Scientist: What surface does this minibinder cover on the cupin type-2 domain-containing protein from Novosphingobium endophyticum?

The target is: MPRSDALDFPRGGIQARYIELPKDELLAVYLQQGIPGHDAQGFHRTGTLDLVLLLEGRLRLLLDEGEVVLEPGDVVVQRDTNHAWRAGDDPARCFVVVSRPEDLP

The starting binder is: MRVTEDVEVLRAREEDPIVSAREAAKILALYLVENRLGEDEDPEEVAEELEEALEEVESAEELLEALRRFFEKYGIDFRVN

Backbone model:
Amino acid sequence: MPRSDALDFPRGGIQARYIELPKDELLAVYLQQGIPGHDAQGFHRTGTLDLVLLLEGRLRLLLDEGEVVLEPGDVVVQRDTNHAWRAGDDPARCFVVVSRPEDLP
Amino acid sequence: MRVTEDVEVLRAREEDPIVSAREAAKILALYLVENRLGEDEDPEEVAEELEEALEEVESAEELLEALRRFFEKYGIDFRVN
Repeated sequence: MPRSDALDFPRGGIQARYIELPKDELLAVYLQQGIPGHDAQGFHRTGTLDLVLLLEGRLRLLLDEGEVVLEPGDVVVQRDTNHAWRAGDDPARCFVVVSRPEDLP
Repeated sequence: MRVTEDVEVLRAREEDPIVSAREAAKILALYLVENRLGEDEDPEEVAEELEEALEEVESAEELLEALRRFFEKYGIDFRVN
């Protein structure tokens, strides 16, 4: 995972991001080194509302129960899930909107 | 399509991925700025302005550039890696 996924904006804020997700072979290298906030399989939970538009590639969103496959042009909306991304054989490129709730329960 | 209680997927409607991406990006960008409009700004006019900016986009790179210009207007922190 690129290191640009840090939540370095205020609560109640919104950030737009362009993110390139590494292909699985490279992701495995990063996971062996350790990615802050992620477990050994790349799962993390950010306390955010995430809107993810896949621009290029093919992307699997892994969840605690099930998974979703995205094709270019698809959008996934997710609310504070424990999740991991898998790009497969090629990198995936995404436009992402991340919203940090001001008030977490 | 709802995958779980906390996850929903909106599938692309167009065979050309860039056309679908333009539509999805427009929706997301307008959602992102909806709480940043001035009291005198008409959301419909803002949406029309964005649609005009996206009209000639033919690549992911062009899409991102159009979005960057739009976000600068509304002070949205847009991070590119």

Colleague: It covers a largely hydrophobic stretch of beta strands. Binder strand 2 pairs with the target backbone around Val75 and Val77, helices 1 and 3 lie over target Leu53, Leu55 and Phe95, and the tail runs beside target Ala16 to Tyr18. All structures and binding changes here are computed, not measured.

Scientist: Each step edits the binder's best version so far, the template. Would p.Asp6Gly with p.Ala25Trp bind better or worse than the start?

Colleague: Far worse, in the prediction. Binder loop residue Asp6 originally hydrogen-bonds to target Arg79, backbone to backbone, while Ala25 in helix 1 grazes target Leu53. The variant cannot be placed reliably, so a looser loop or a crowding tryptophan is only a guess.

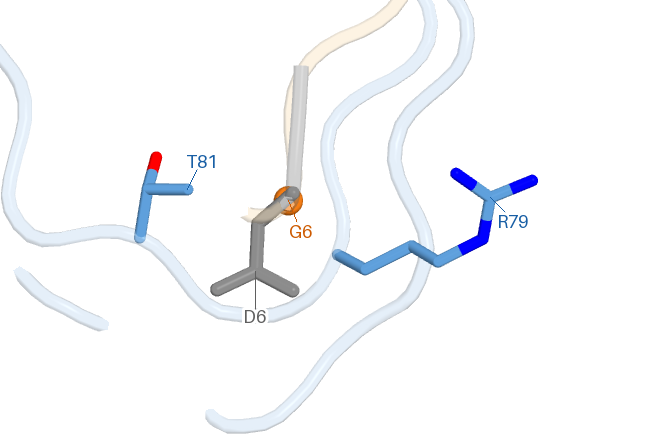
The p.Asp6Gly edit beside target Arg79 and Thr81, with old side chains gray, new ones orange and target residues blue. These views use one predicted model apiece and draw its polar contacts as dashes; the discussion ignores those that don't recur across predictions.

Scientist: Characterise the effect of p.Val7Thr with p.Arg79Phe.

Colleague: Strongly favourable: predicted binding improves greatly, making this the template. Position 7 in strand 2 still touches target Leu63. Binder tail position 79 trades a salt bridge with target Asp8 for packing against target Asp5, Gln15 and Arg17, keeping its backbone bonds. The flat ring may suit that surface, though neither edit is isolated.

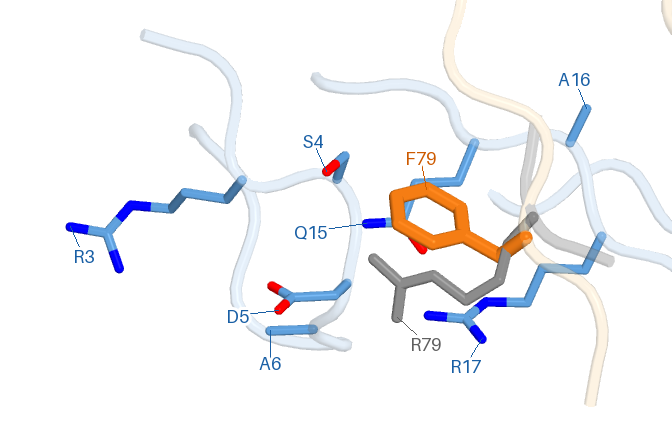
The p.Arg79Phe edit near target Asp5, Gln15 and Arg17.

Scientist: Would dropping the p.Arg11Tyr, p.Phe78Leu and p.Asn81Trp variant mean missing a better binder?

Colleague: No, predicted binding declines steeply, with no dependable complex. In the template's loops, Arg11 forms a salt bridge with target Asp74, Phe78 nestles against target Ala16 to Tyr18 and Phe95, and Asn81 bonds to target Tyr18's backbone. Losing the charge or the ring could matter.

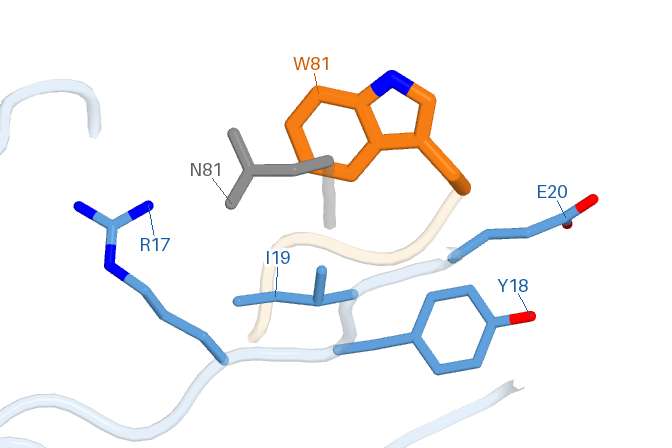
The p.Asn81Trp edit, overlaid on the earlier pose, beside target Arg17 to Glu20.

Scientist: Would p.Asp6Asn with p.Glu61Asp bind better or worse than the template?

Colleague: Better, by prediction, and both carry forward. Asn6 retains the backbone bond and packing with target Arg79, and Asp61 in helix 3 retains the salt bridge to target Arg93. These unchanged contacts don't explain the gain.

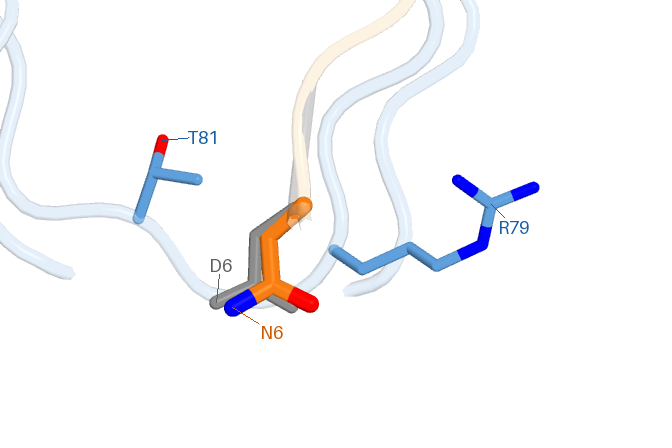
The p.Asp6Asn edit beside target Arg79 and Thr81.

Scientist: What is the effect of p.Glu8Pro, p.Val9His and p.Leu67Ile?

Colleague: Very unfavourable as modelled, leaving the binder's placement uncertain. In strand 2, Glu8 bonds to target Val77's backbone and Val9 meets target Val68, Leu70 and Val76; in helix 3, Leu67 touches target Phe95. Proline lacks the amide hydrogen used in strand pairing, and polar histidine may suit that greasy patch poorly.

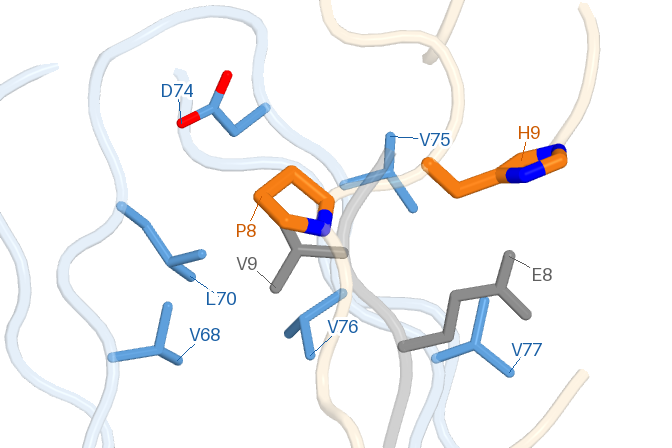
The p.Val9His and p.Glu8Pro edits, overlaid on the earlier pose, near target Val68, Leu70, Val76 and Val77.

Scientist: If I drop p.Ala29Glu with p.Phe71Tyr, do I miss a better binder?

Colleague: No, expected binding falls sharply. Position 29 in helix 1 loses its glancing contact with target Phe95. Position 71 in helix 3 shifts from target Ala16 and Phe95 to Ile14, which binder Leu32 releases. Added polarity may unsettle this hydrophobic region.

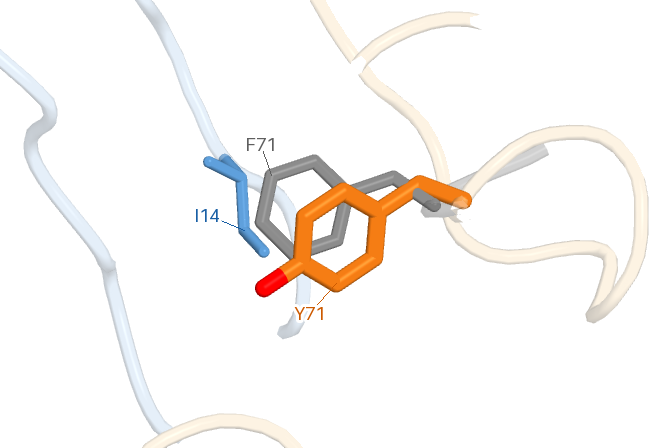
The p.Phe71Tyr edit near target Ile14, with the old binder overlaid on the new pose.

Scientist: Would p.Leu32Ile with p.Leu67Val bind better or worse?

Colleague: Neither; the prediction is about the same, so the template stays. Position 32 in helix 1 keeps target Ile14 and Gln15 but loses Ala16 and Val97. Val67 still reaches target Phe95, and binder Leu63 gains target Leu55. These hydrophobic swaps seem tolerated together.

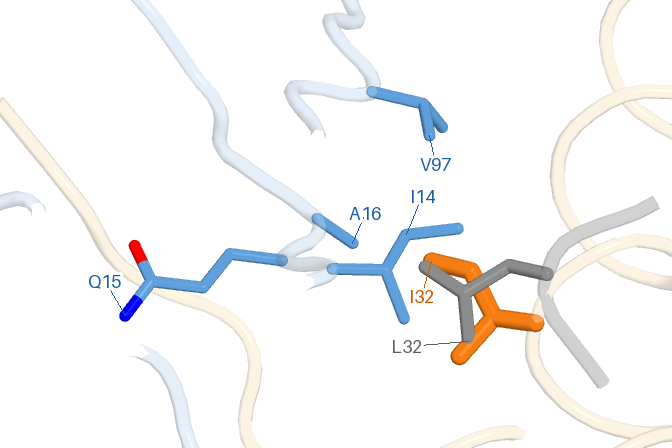
The p.Leu32Ile edit among target Ile14, Gln15, Ala16 and Val97.

Scientist: Characterise p.Ala25Ile with p.Leu64Ala.

Colleague: Unfavourable: computed binding suffers badly, and no trustworthy arrangement emerges. The template's Ala25 brushes target Leu53 and Phe95, while Leu64 in helix 3 rests on target Tyr18 and Leu55. The pair may crowd one spot and hollow out another.

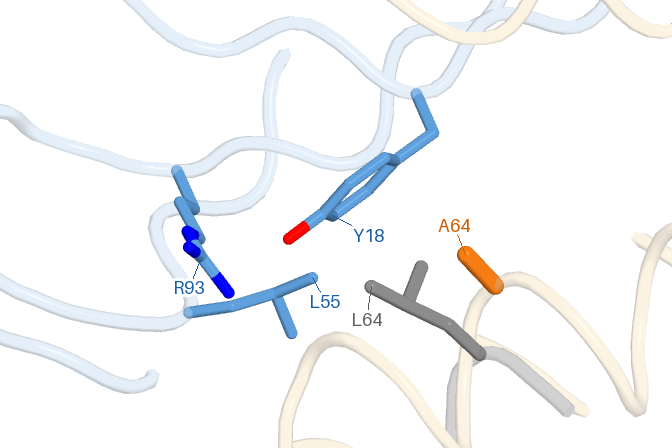
The p.Leu64Ala edit near target Tyr18, Leu55 and Arg93.

Scientist: Would dropping the p.Ile27Thr, p.Tyr31Met and p.Ala60Pro variant cost me a better binder?

Colleague: Yes, keep it; it is predicted to bind better and becomes the template. In helix 1, position 27 has no lasting target contact either way, while Met31 keeps target Ile14 and Leu51 but loses Val97. In helix 3, Pro60 settles against target Leu55, which alanine only skims. That packing may help, but the credit cannot be divided.

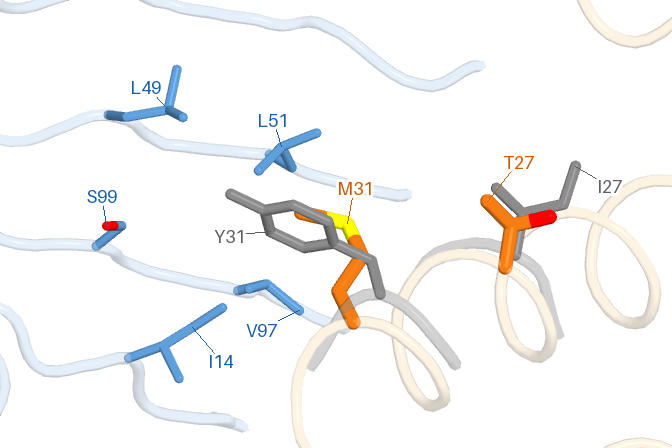
The p.Tyr31Met and p.Ile27Thr edits near target Ile14, Leu51 and Val97.

Scientist: Would p.Leu10Tyr with p.Ala12Pro bind better or worse than this template?

Colleague: Much worse, as modelled. Position 10 in strand 2 keeps its backbone bond to target Val75, but its packing moves from there to Val77. Loop residue Pro12 still touches target Gly73 but loses alanine's backbone bond to target Asp74, plausibly for want of an amide hydrogen.

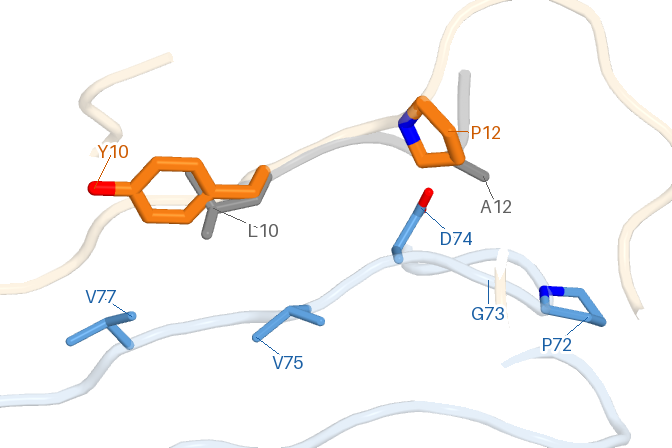
The p.Leu10Tyr and p.Ala12Pro edits near target Gly73, Asp74, Val75 and Val77.

Scientist: How does p.Leu10Tyr with p.Glu72Arg affect binding?

Colleague: Very unfavourably, in the prediction. Tyr10 again moves to target Val77, and binder Leu32 and Leu64 lose target Gln15 and Leu55, respectively. Position 72 in helix 3 has no consistent target contact before or after, so suspicion falls on the tyrosine.

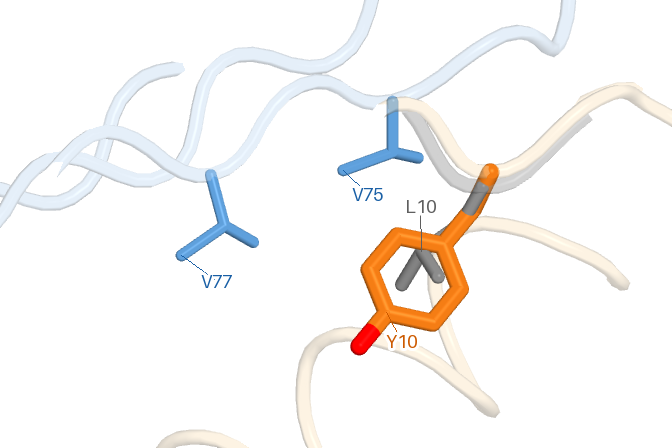
The p.Leu10Tyr edit beside target Val75 and Val77.

Scientist: Suppose I drop the step with p.Thr4Ile, p.Asp77Glu and p.Phe78Val. Do I miss an improvement?

Colleague: No, predicted binding is far weaker, without a credible docked structure. Thr4 in strand 1 only grazes target Leu63 and Glu65, as the tail's Asp77 does target Ala16. Binder Phe78 packs extensively, so shrinking it seems the likeliest cause.

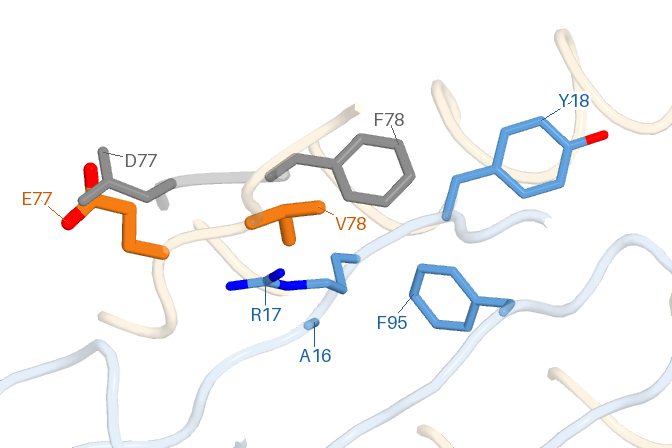
The p.Phe78Val and p.Asp77Glu edits near target Ala16, Arg17, Tyr18 and Phe95.

Scientist: Would p.Leu10Tyr with p.Leu30Glu bind better or worse?

Colleague: Far worse, by computation. Tyr10 touches target Val77 as well as Val75, and position 30 in helix 1 remains without steady target contact. Binder Pro17, Ala24 and Leu28 lose target Pro72, Leu53 and Phe95, respectively, while Thr27 and Met31 gain contacts, suggesting that helix 1 shifts.

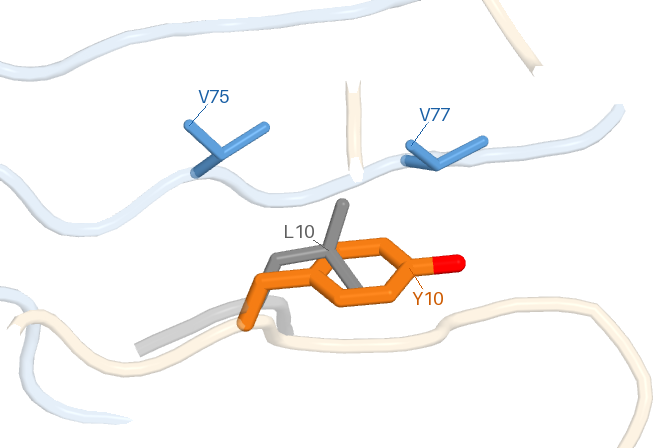
The p.Leu10Tyr edit with target Val75 and Val77.

Scientist: Characterise p.Leu37Tyr with p.Leu64Ala.

Colleague: Unfavourable: modelled binding suffers heavily. Neither residue at loop position 37 holds on to the target. Ala64 keeps target Tyr18 but loses Leu55, probably because a methyl group is too short to span them.

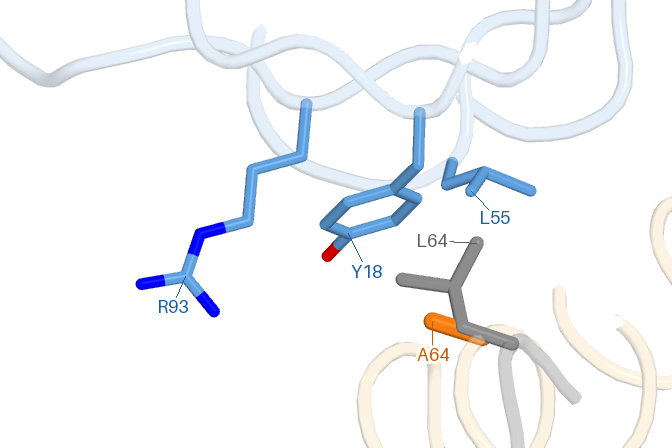
The p.Leu64Ala edit beside target Tyr18, Leu55 and Arg93.

Scientist: Would I miss a better binder by skipping p.Arg11Gln with p.Leu37Tyr and p.Phe71Leu?

Colleague: No, expected binding drops steeply. Neutral Gln11 loses the salt bridge to target Asp74 and the hydrogen bond to target Val69's backbone. Leu71 keeps target Phe95 but loses Ala16, and Tyr37 adds no stable contact. Lost charge and thinner packing may both contribute.

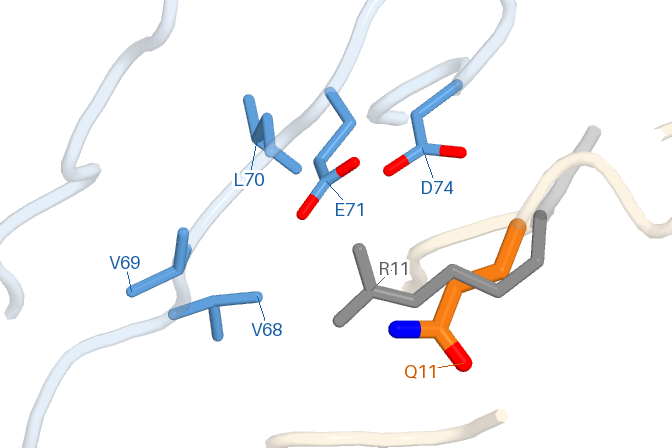
The p.Arg11Gln edit near target Val69 and Asp74.

Scientist: Would p.Leu10Tyr, p.Leu30Glu and p.Leu67Met together bind better or worse?

Colleague: Much worse, the prediction says. Tyr10 keeps target Val75, Met67 keeps target Phe95, and Glu30 finds no regular target partner. Despite gains elsewhere, helix 1 again loses contacts with target Pro72, Leu53 and Phe95, which may explain the decline.

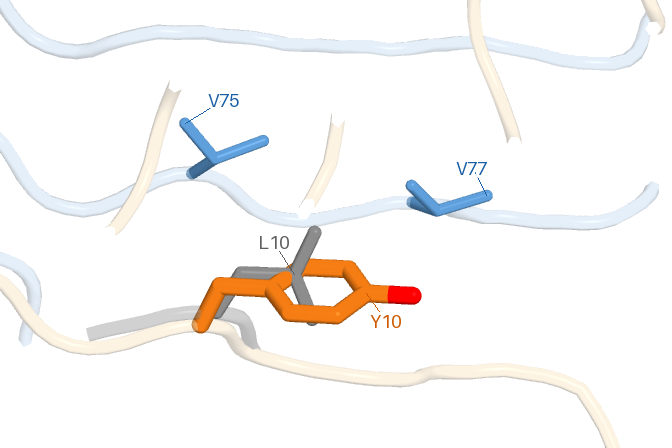
The p.Leu10Tyr edit near target Val75 and Val77.

Scientist: Which design comes out best overall?

Colleague: The template carrying p.Asp6Asn, p.Val7Thr, p.Ile27Thr, p.Tyr31Met, p.Ala60Pro, p.Glu61Asp and p.Arg79Phe. It is predicted to bind far better than the start, with a confidently modelled interface.

Its sequence is: MRVTENTEVLRAREEDPIVSAREAAKTLALMLVENRLGEDEDPEEVAEELEEALEEVESPDELLEALRRFFEKYGIDFFVN

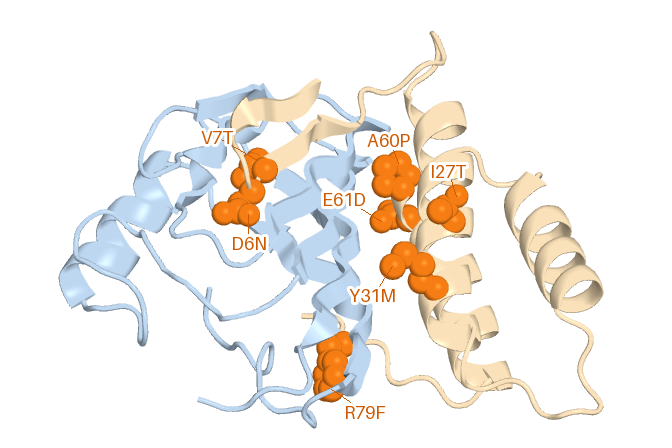
The whole final complex, with the target pale blue, the binder pale orange and side chains that differ from the start as orange spheres.

Scientist: So what does this target want from a binder?

Colleague: The predictions favour backbone pairing through binder strand 2 and the tail, with hydrophobic packing between them. Along the strand and its following loop, that means aliphatic Val9 and Leu10, positive Arg11 facing target Asp74, and a backbone amide hydrogen at position 12. In the helices, it means nonpolar side chains at 28, 31, 32, 60, 64 and 67, plus an acid at 61 facing target Arg93. Phenylalanine is favoured at binder positions 71, 78 and 79.

They disfavour variants with proline at 8 or 12, tyrosine at 10, bulk at 25, glutamate at 29 or 30, or smaller side chains at 64 or 78. Because every step combines edits, each single-position preference remains an inference.